# Side-chain preferences of a minibinder against an Actinomycetes nucleotidyltransferase

A tyrosine on one helix of an Actinomycetes nucleotidyltransferase marks the site studied here, which also includes hydrophobic loops and a helix bearing two tryptophans.

Target sequence: MADIYERLVFDAPHQNAREILFSALNSYLGAVARIIPSGRAWIGGQFITRTPDVPSGLDVVLIPDDWGSLKRMTGRVRDALYGLLTLRGVIVGQPAMYLDQVQPVGGLLDGFLCFPGDEETWANTWSYEGRRGFPEVVW

Starting 67-residue minibinder: SRLARLVREAVEAGDEAEVRRLARDMLRNPRDDSVAGIFLNYVAGLGRTFDSPLDLARDFLDFADRF

Folding the sequences together gives this model.
């Protein structure tokens, strides 16, 4: 987290706005760690760029160490997990159907789970400005 | 997953109306099932779109089998 702050927030364009996004990220990862004891996260979105504009958002891809425990979550723990996952943006045609649920952290970021073995798919799908690779947080 | 069982039965029976109904329920109530919410998060994150409820249902079943 300190490295992300130094690289992407300190002395960056719109630093005050970036500090809000960083604070949201820190709170989010704290909540994740209570549910998913260990893993890593890739950080994306306009937040990881040095855009001269206000960054439009921040994305988090969660890569749990123990997928099996995640699959067995029930009750209040599963409800908490769903509060950390973005449930918006799925579109189905004919007839038109949409997924549009409440976003994590009041909509300041998007959160997604990466399935074991899908890491390359995520890296290829979420390239920003032709870049590949993401800042990584391990806990 | 109860939803995965119902979806599989509807798909195997060729029951297009039931597939459509179950797809709508999944999108409206993703938190009601142990698998559906995680599936929808997964496809949303990868930017997938579906031409029909049947396409969604087929991907859901493939996902549920891996889950």
């Amino acid at each position: 987290m300190a490295d992300i702050y130094e690289r992407l927030v300190f002395d960056a364009p719109h630093q005050n706005a970036r500090e809000i996004l960083f604070s949201a990220l820190n709170s989010y990862l704290g909540a994740v760690a209570r549910i998913i004891p260990s893993g890593r996260a890739w950080i994306g979105g306009q937040f990881i760029t040095r855009t001269p504009d206000v960054p439009s958002g921040l994305d988090v891809v969660l890569i749990p160490d123990d997928w099996g425990s995640l699959k067995r979550m029930t009750g209040r723990v599963r409800d908490a997990l769903y509060g950390l996952l973005t449930l918006r943006g799925v579109i189905v045609g004919q007839p038109a159907m949409y997924l549009d649920q409440v976003q994590p952290v009041g909509g300041l970021l998007d959160g997604f789970l990466c399935f074991p073995g899908d890491e390359e798919t995520w890296a290829n799908t979420w390239s920003y400005e032709g870049r590949r690779g993401f800042p990584e947080v391990v806990w | 997953s109860r939803l995965a069982r119902l979806v599989r039965e509807a798909v195997e029976a060729g029951d297009e109306a039931e597939v459509r109904r179950l797809a709508r329920d999944m999108l409206r109530n993703p938190r009601d099932d142990s698998v559906a919410g995680i599936f929808l998060n997964y496809v949303a994150g990868l930017g997938r779109t579906f031409d029909s409820p049947l396409d969604l249902a087929r991907d859901f079943l493939d996902f549920a089998d891996r889950f």

All structures and outcomes are computed rather than measured, with each effect judged from a predicted interface. Each variant carries one mutation in the working design, the best binder so far, and only mutations described as kept are carried forward.

## 1. S to K at position 34

Binder S34, in helix 3, only grazes target R78 and Y82. When introduced into this binder, lysine is predicted to impair binding severely. No reliable binding mode emerges, so the reason is inferred: a long, positively charged side chain may be repelled by target R78.

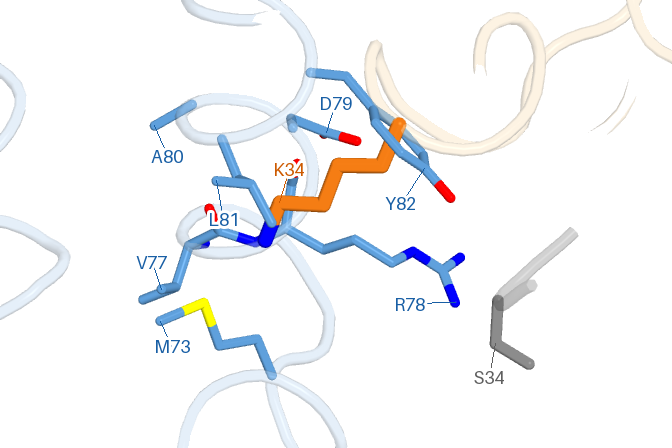
S to K at position 34, overlaid on the earlier design's pose, with the old side chain gray, the new one orange and target residues, including R78 and Y82, blue. These views use one predicted model apiece and draw its polar contacts as dashes; the text counts only contacts that most of the models share.

## 2. I to L at position 38

Binder I38, in helix 3, rests against target Y82. The leucine variant keeps about the same predicted affinity. Leucine retains that contact and reaches target L70, while the backbone of binder G45 loses a hydrogen bond to target W126. The gain and loss may offset each other.

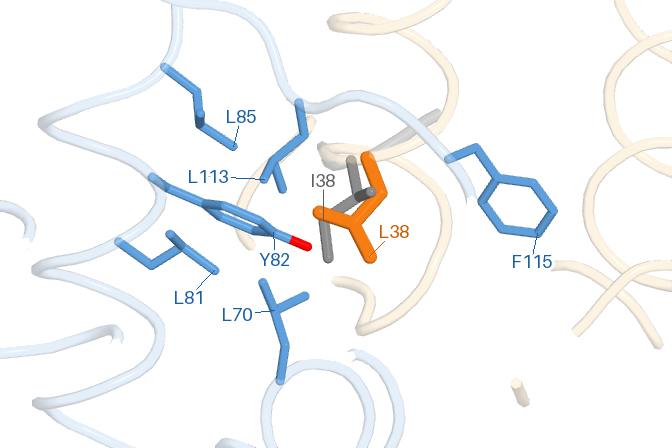
I to L at position 38, with target L70, L81 and Y82.

## 3. R to T at position 31

Binder R31, in the loop before helix 3, lies against target Y82. With threonine, the modelled binder holds the target about as firmly. Threonine meets the same tyrosine, suggesting that this contact needs neither the length nor the charge of arginine.

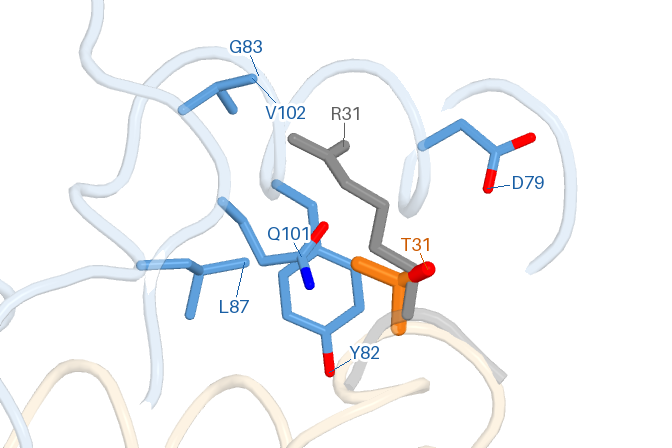
R to T at position 31, with target D79 and Y82.

## 4. D to I at position 33

Binder D33, in the same loop, forms a backbone hydrogen bond to target Y82. For the isoleucine variant, we'd expect binding on par with the working design's. The hydrogen bond disappears and isoleucine only brushes the tyrosine, so the bond probably contributes little.

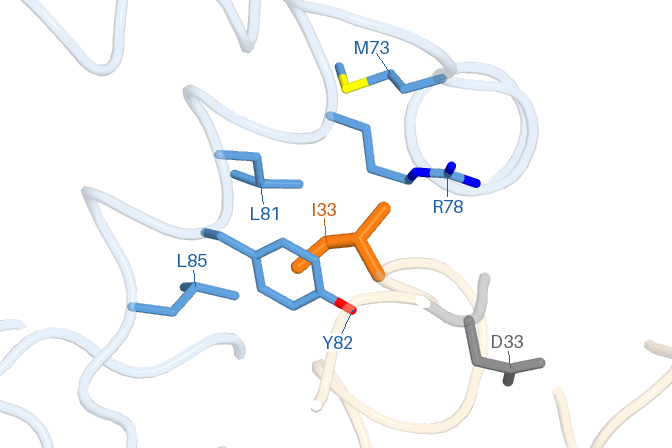
D to I at position 33, with the old binder overlaid on the new pose, near target R78 and Y82.

## 5. F to D at position 67

The binder's last residue, F67, sits against target W67, K71 and F115, and its backbone hydrogen-bonds to that lysine. With aspartate, the binder is expected to bind far less tightly. It can no longer be placed with confidence, plausibly because a small carboxylate cannot cover an aromatic patch and is costly to withdraw from water.

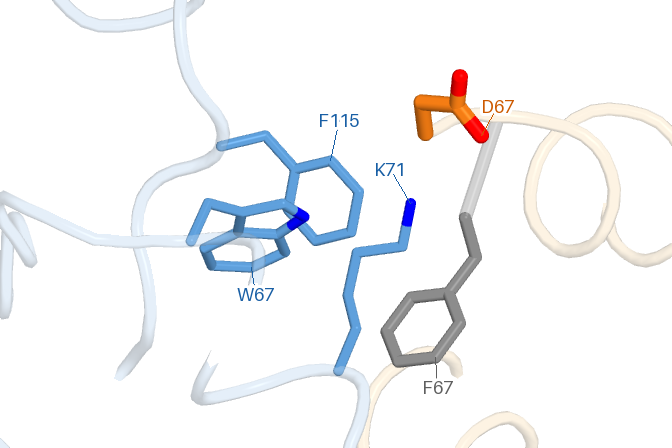
F to D at position 67, overlaid on the earlier design's pose, with target W67, K71 and F115.

## 6. N to Q at position 41

Binder N41, in helix 3, contacts target L85 and F112 and hydrogen-bonds to the target backbone at T86, G111 and L113. Introducing glutamine is predicted to impair binding. The resulting pose is uncertain. Glutamine keeps the amide, but its extra methylene probably moves that group out of register with its backbone partners.

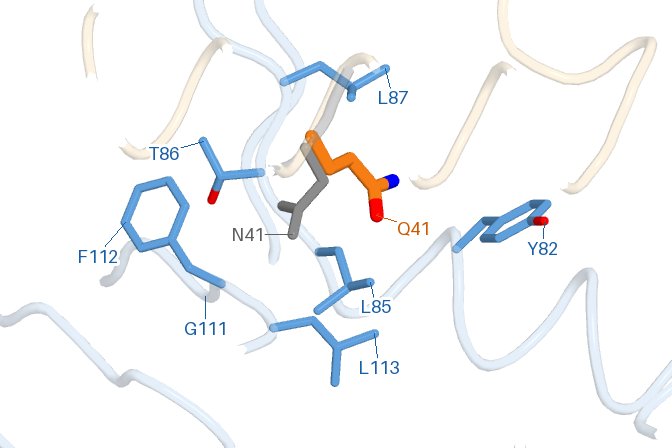
N to Q at position 41, with target T86, G111 and L113.

## 7. G to I at position 37

Binder G37, in helix 3, has little contact with target Y82 and L87. The isoleucine variant roughly keeps its computed affinity. The new side chain meets target R78, L81 and Y82, and the backbone of binder R31 and D32 bonds to target R78. However, binder G45 loses its bond to target W126, and binder L46 leaves target T121 and W122, which may cancel the benefit.

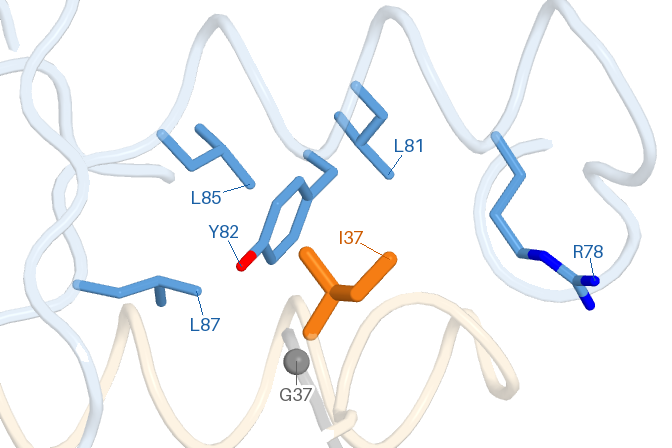
G to I at position 37, with target R78, L81 and Y82.

## 8. S to F at position 52

Binder S52, in the loop before helix 4, lightly touches target V92, G93 and Q94. With phenylalanine, the binder is predicted to hold the target much less firmly. No dependable complex results. The ring may be too bulky here, disturbing the nearby backbone pairing of binder F50 with target I91 and G93.

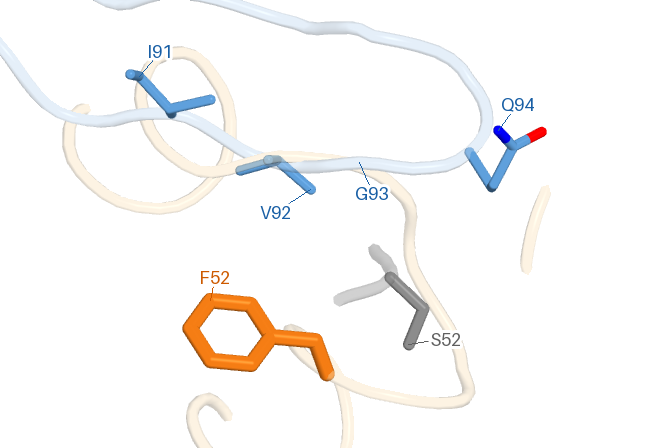
S to F at position 52, overlaid on the earlier design's pose, with target V92, G93 and Q94.

## 9. S to L at position 34

Binder S34 makes only marginal contact with target R78 and Y82. For the leucine variant, we'd expect stronger binding than the working design's, and the mutation is kept. Leucine lies against target K71 and R78, and its backbone bonds to target Y82. New backbone hydrogen bonds also link binder L27 and R28 to target Q101, and binder R31 to target R78. Leucine probably exploits the hydrocarbon stems of the target's basic residues without the repulsion lysine would bring.

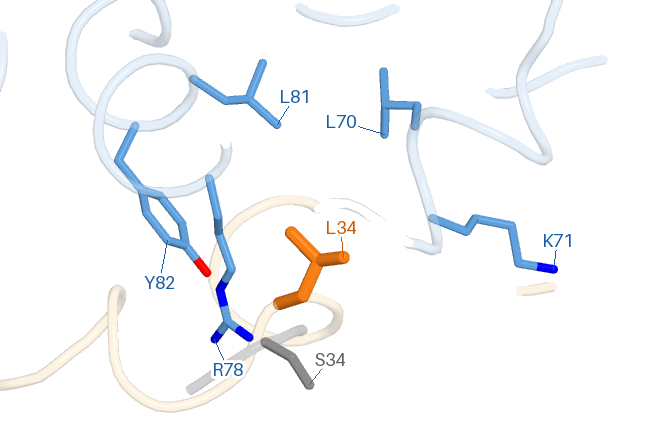
S to L at position 34, with target K71, R78 and Y82.

## 10. L to Y at position 46

Binder L46, in helix 3, rests on a target helix at T121, W122 and T125. With tyrosine, the binder is expected to bind far less tightly. Without a trustworthy pose the cause is unclear, although a hydroxyl that clashes or is buried without a partner could explain it.

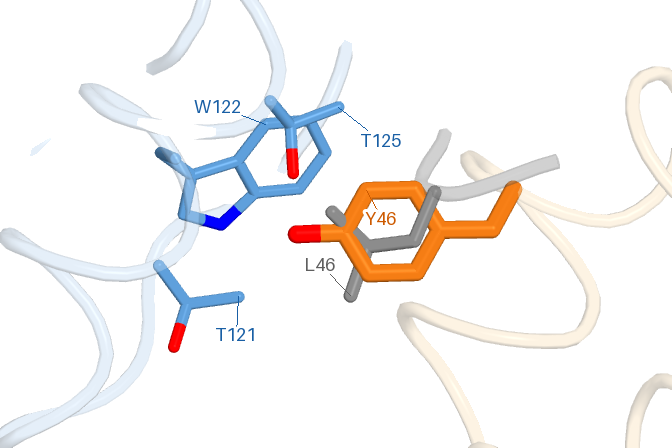
L to Y at position 46, with target T121, W122 and T125.

## 11. V to A at position 43

Binder V43, in helix 3, contacts V90 in a target loop. When introduced here, alanine has essentially no effect on predicted binding. It scarcely reaches the target valine, and binder L27 and R28 lose their bonds to target Q101. These interactions appear dispensable.

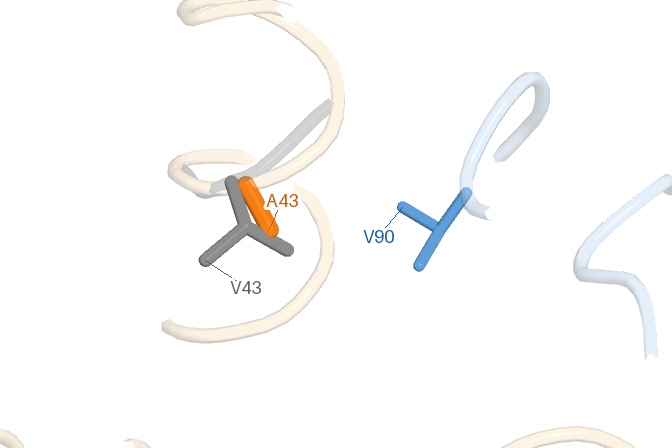
V to A at position 43, with target V90.

## 12. N to L at position 41

The amide of binder N41 bonds to the target backbone at T86, G111 and L113. The leucine variant suffers a large loss of predicted affinity. It has no well-defined pose. Leucine is similar in size but its side chain cannot hydrogen-bond, which likely leaves the target's polar backbone groups unsatisfied.

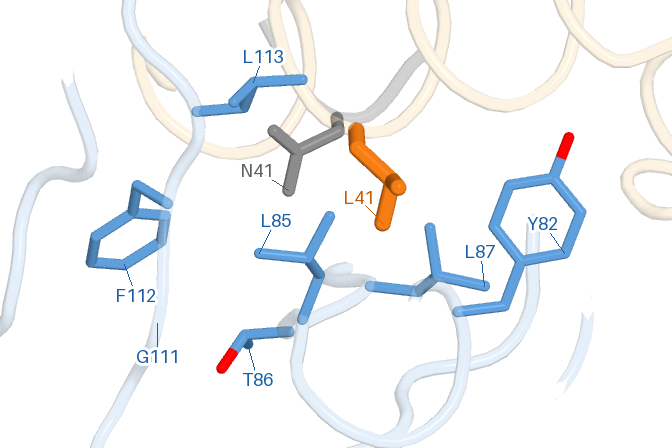
N to L at position 41, with target T86, G111 and L113.

## 13. D to E at position 33

Binder D33 engages target Y82 through its backbone. With glutamate, the modelled binder holds the target about as firmly. The hydrogen bond persists. Together with the isoleucine result, this suggests that the side chain here matters little.

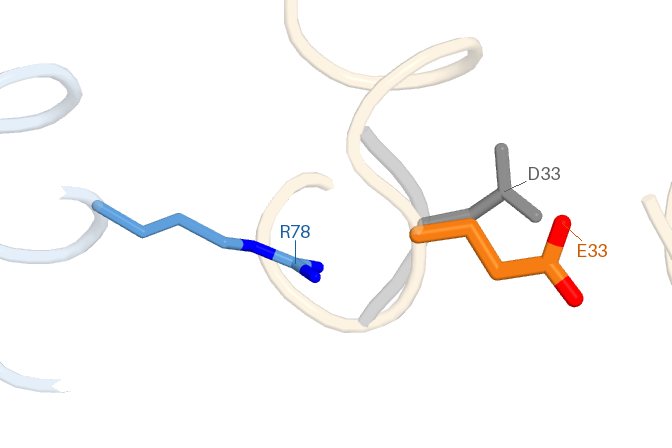
D to E at position 33, with target R78.

## 14. G to Y at position 45

Binder G45, in helix 3, just skims target F112, W122 and W126. For the tyrosine variant, we'd expect weaker binding than the working design's. The ring contacts target F112, W122 and T125, and a hydrogen bond forms to target W126. Contacts shift elsewhere too: binder L27 gains target V92, while binder R20 loses target P95 and M97. Accommodating the ring may push the binder into a poorer overall fit.

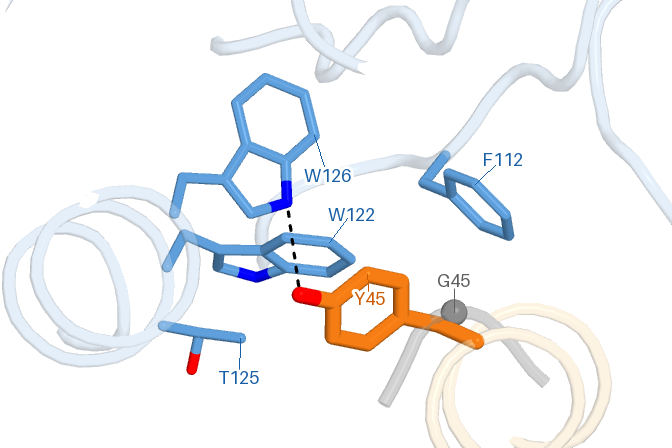
G to Y at position 45, with target F112, W122, T125 and W126.

## 15. G to F at position 37

Binder G37 has no side chain to offer nearby target Y82 and L87. With phenylalanine, the binder is expected to bind more tightly, and the mutation is kept. The ring settles against target Y82, L85 and L87. Binder A44 gains contact with target L87 and a backbone bond to target R88, although contacts with target Q101 are lost. A flat ring probably fills this hydrophobic patch better than branched isoleucine, though that variant lacks binder L34.

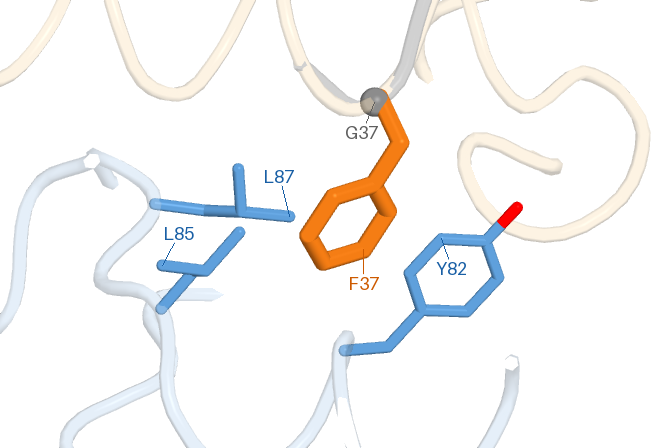
G to F at position 37, with target Y82, L85 and L87.

## 16. L to F at position 46

Binder L46 now touches target W122 and T125. Introducing phenylalanine leaves predicted binding about the same. The ring keeps both contacts and adds target T121. An aromatic side chain thus seems to fit, pointing to the hydroxyl as tyrosine's problem, although the working design has changed in between.

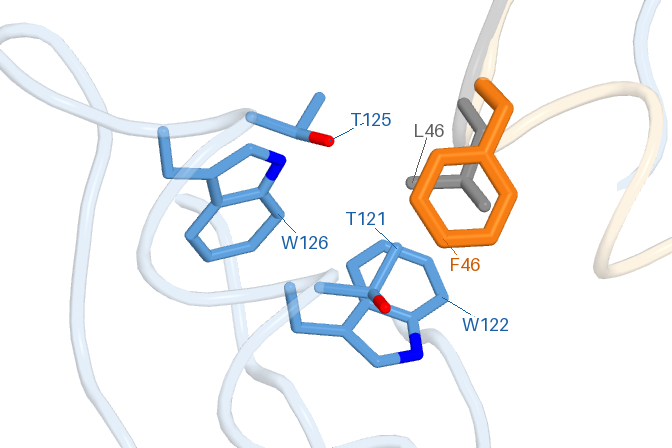
L to F at position 46, with target T121, W122 and T125.

## 17. Y to R at position 42

Binder Y42, in helix 3, hydrogen-bonds to target D118 in the starting design but now hardly reaches it. The arginine variant gains predicted affinity, and the mutation is kept. Arginine forms a salt bridge with that aspartate, and binder R66 gains a hydrogen bond to the backbone of target P116. A flexible, positive side chain likely suits the carboxylate better than a neutral phenol.

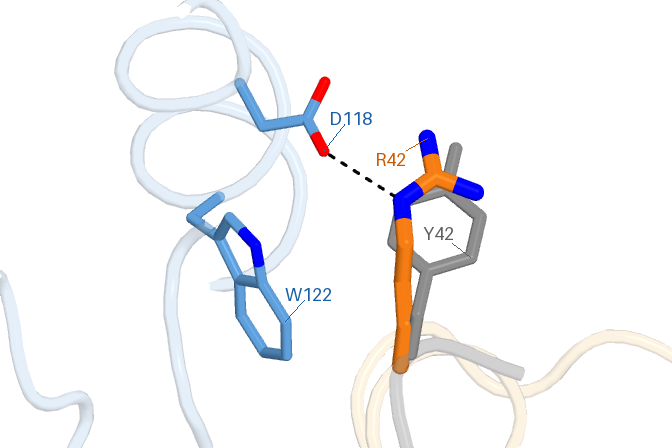
Y to R at position 42, with target D118 and W122.

## 18. V to I at position 43

Binder V43 still leans on target V90. With isoleucine, the binder is predicted to hold the target about as firmly. The extra carbon finds no new partner. Since alanine is also tolerated, this contact is probably a minor one.

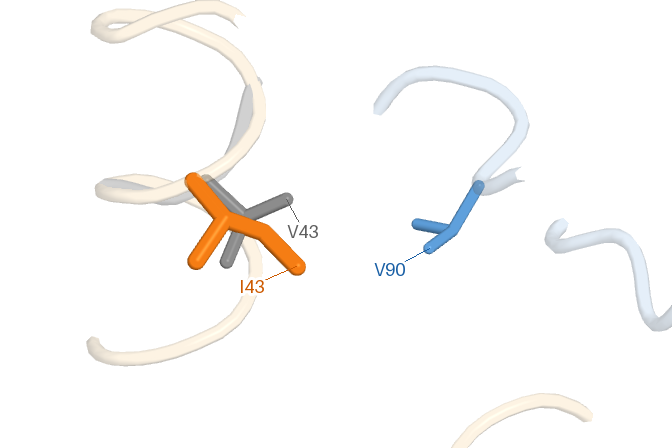
V to I at position 43, with target V90.

## 19. L to P at position 34

Binder L34 lies against target K71, R78 and Y82. For the proline variant, we'd expect weaker binding than the working design's. Proline loses the lysine contact and only grazes the other two residues. Its short reach is the likely cause, and its constrained backbone may also alter the start of helix 3.

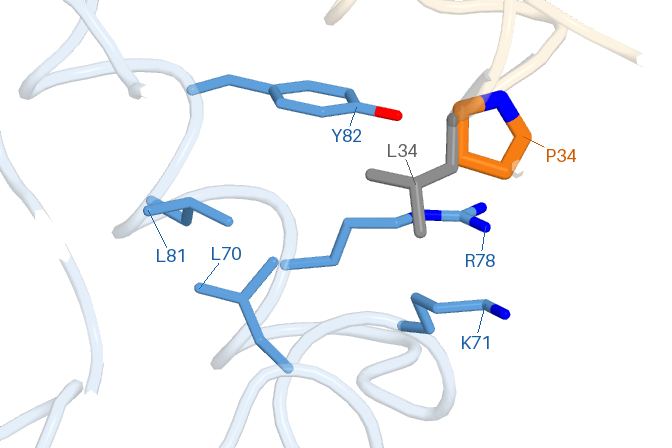
L to P at position 34, with target K71, R78 and Y82.

## The final design

The best design is variant 17, which combines S to L at position 34, G to F at position 37 and Y to R at position 42. Its predicted binding is far better than the starting design's, and its interface is modelled with confidence.

Final sequence: SRLARLVREAVEAGDEAEVRRLARDMLRNPRDDLVAFIFLNRVAGLGRTFDSPLDLARDFLDFADRF

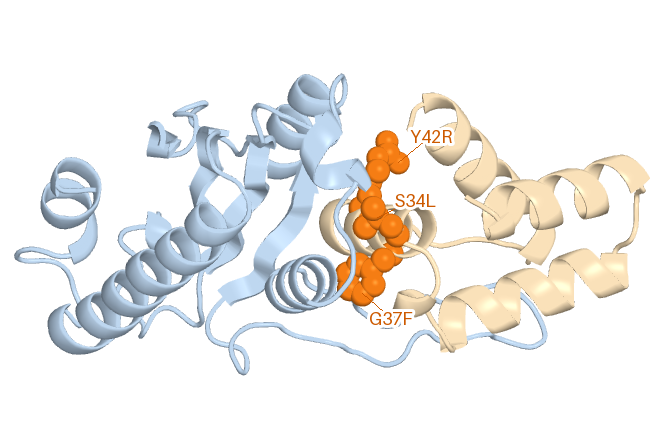
The final complex, with the target pale blue, the binder pale orange and the side chains that differ from the start as orange spheres.

## What the target wants from a binder

The predictions favor an interface built on binder helix 3. Leucine at position 34 covers target K71, R78 and Y82, and phenylalanine at 37 fills the patch formed by target Y82, L85 and L87. Asparagine at 41 supplies an amide of suitable length for the target backbone, and arginine at 42 pairs with target D118. Leucine or phenylalanine at 46 serves against target W122.

Beyond this helix, the predictions favor keeping phenylalanine at position 67, beside target F115. Binder F50 pairs with the target backbone in both the starting and final designs, though no variant tests it. Binder positions 31, 33, 38 and 43 tolerate the substitutions tried.

The predictions argue against lysine or proline at binder position 34, glutamine or leucine at 41, tyrosine at 46 and aspartate at 67. They also caution against treating every small residue as room to fill: an aromatic ring helps at position 37, but tyrosine at 45 and phenylalanine at 52 are best avoided.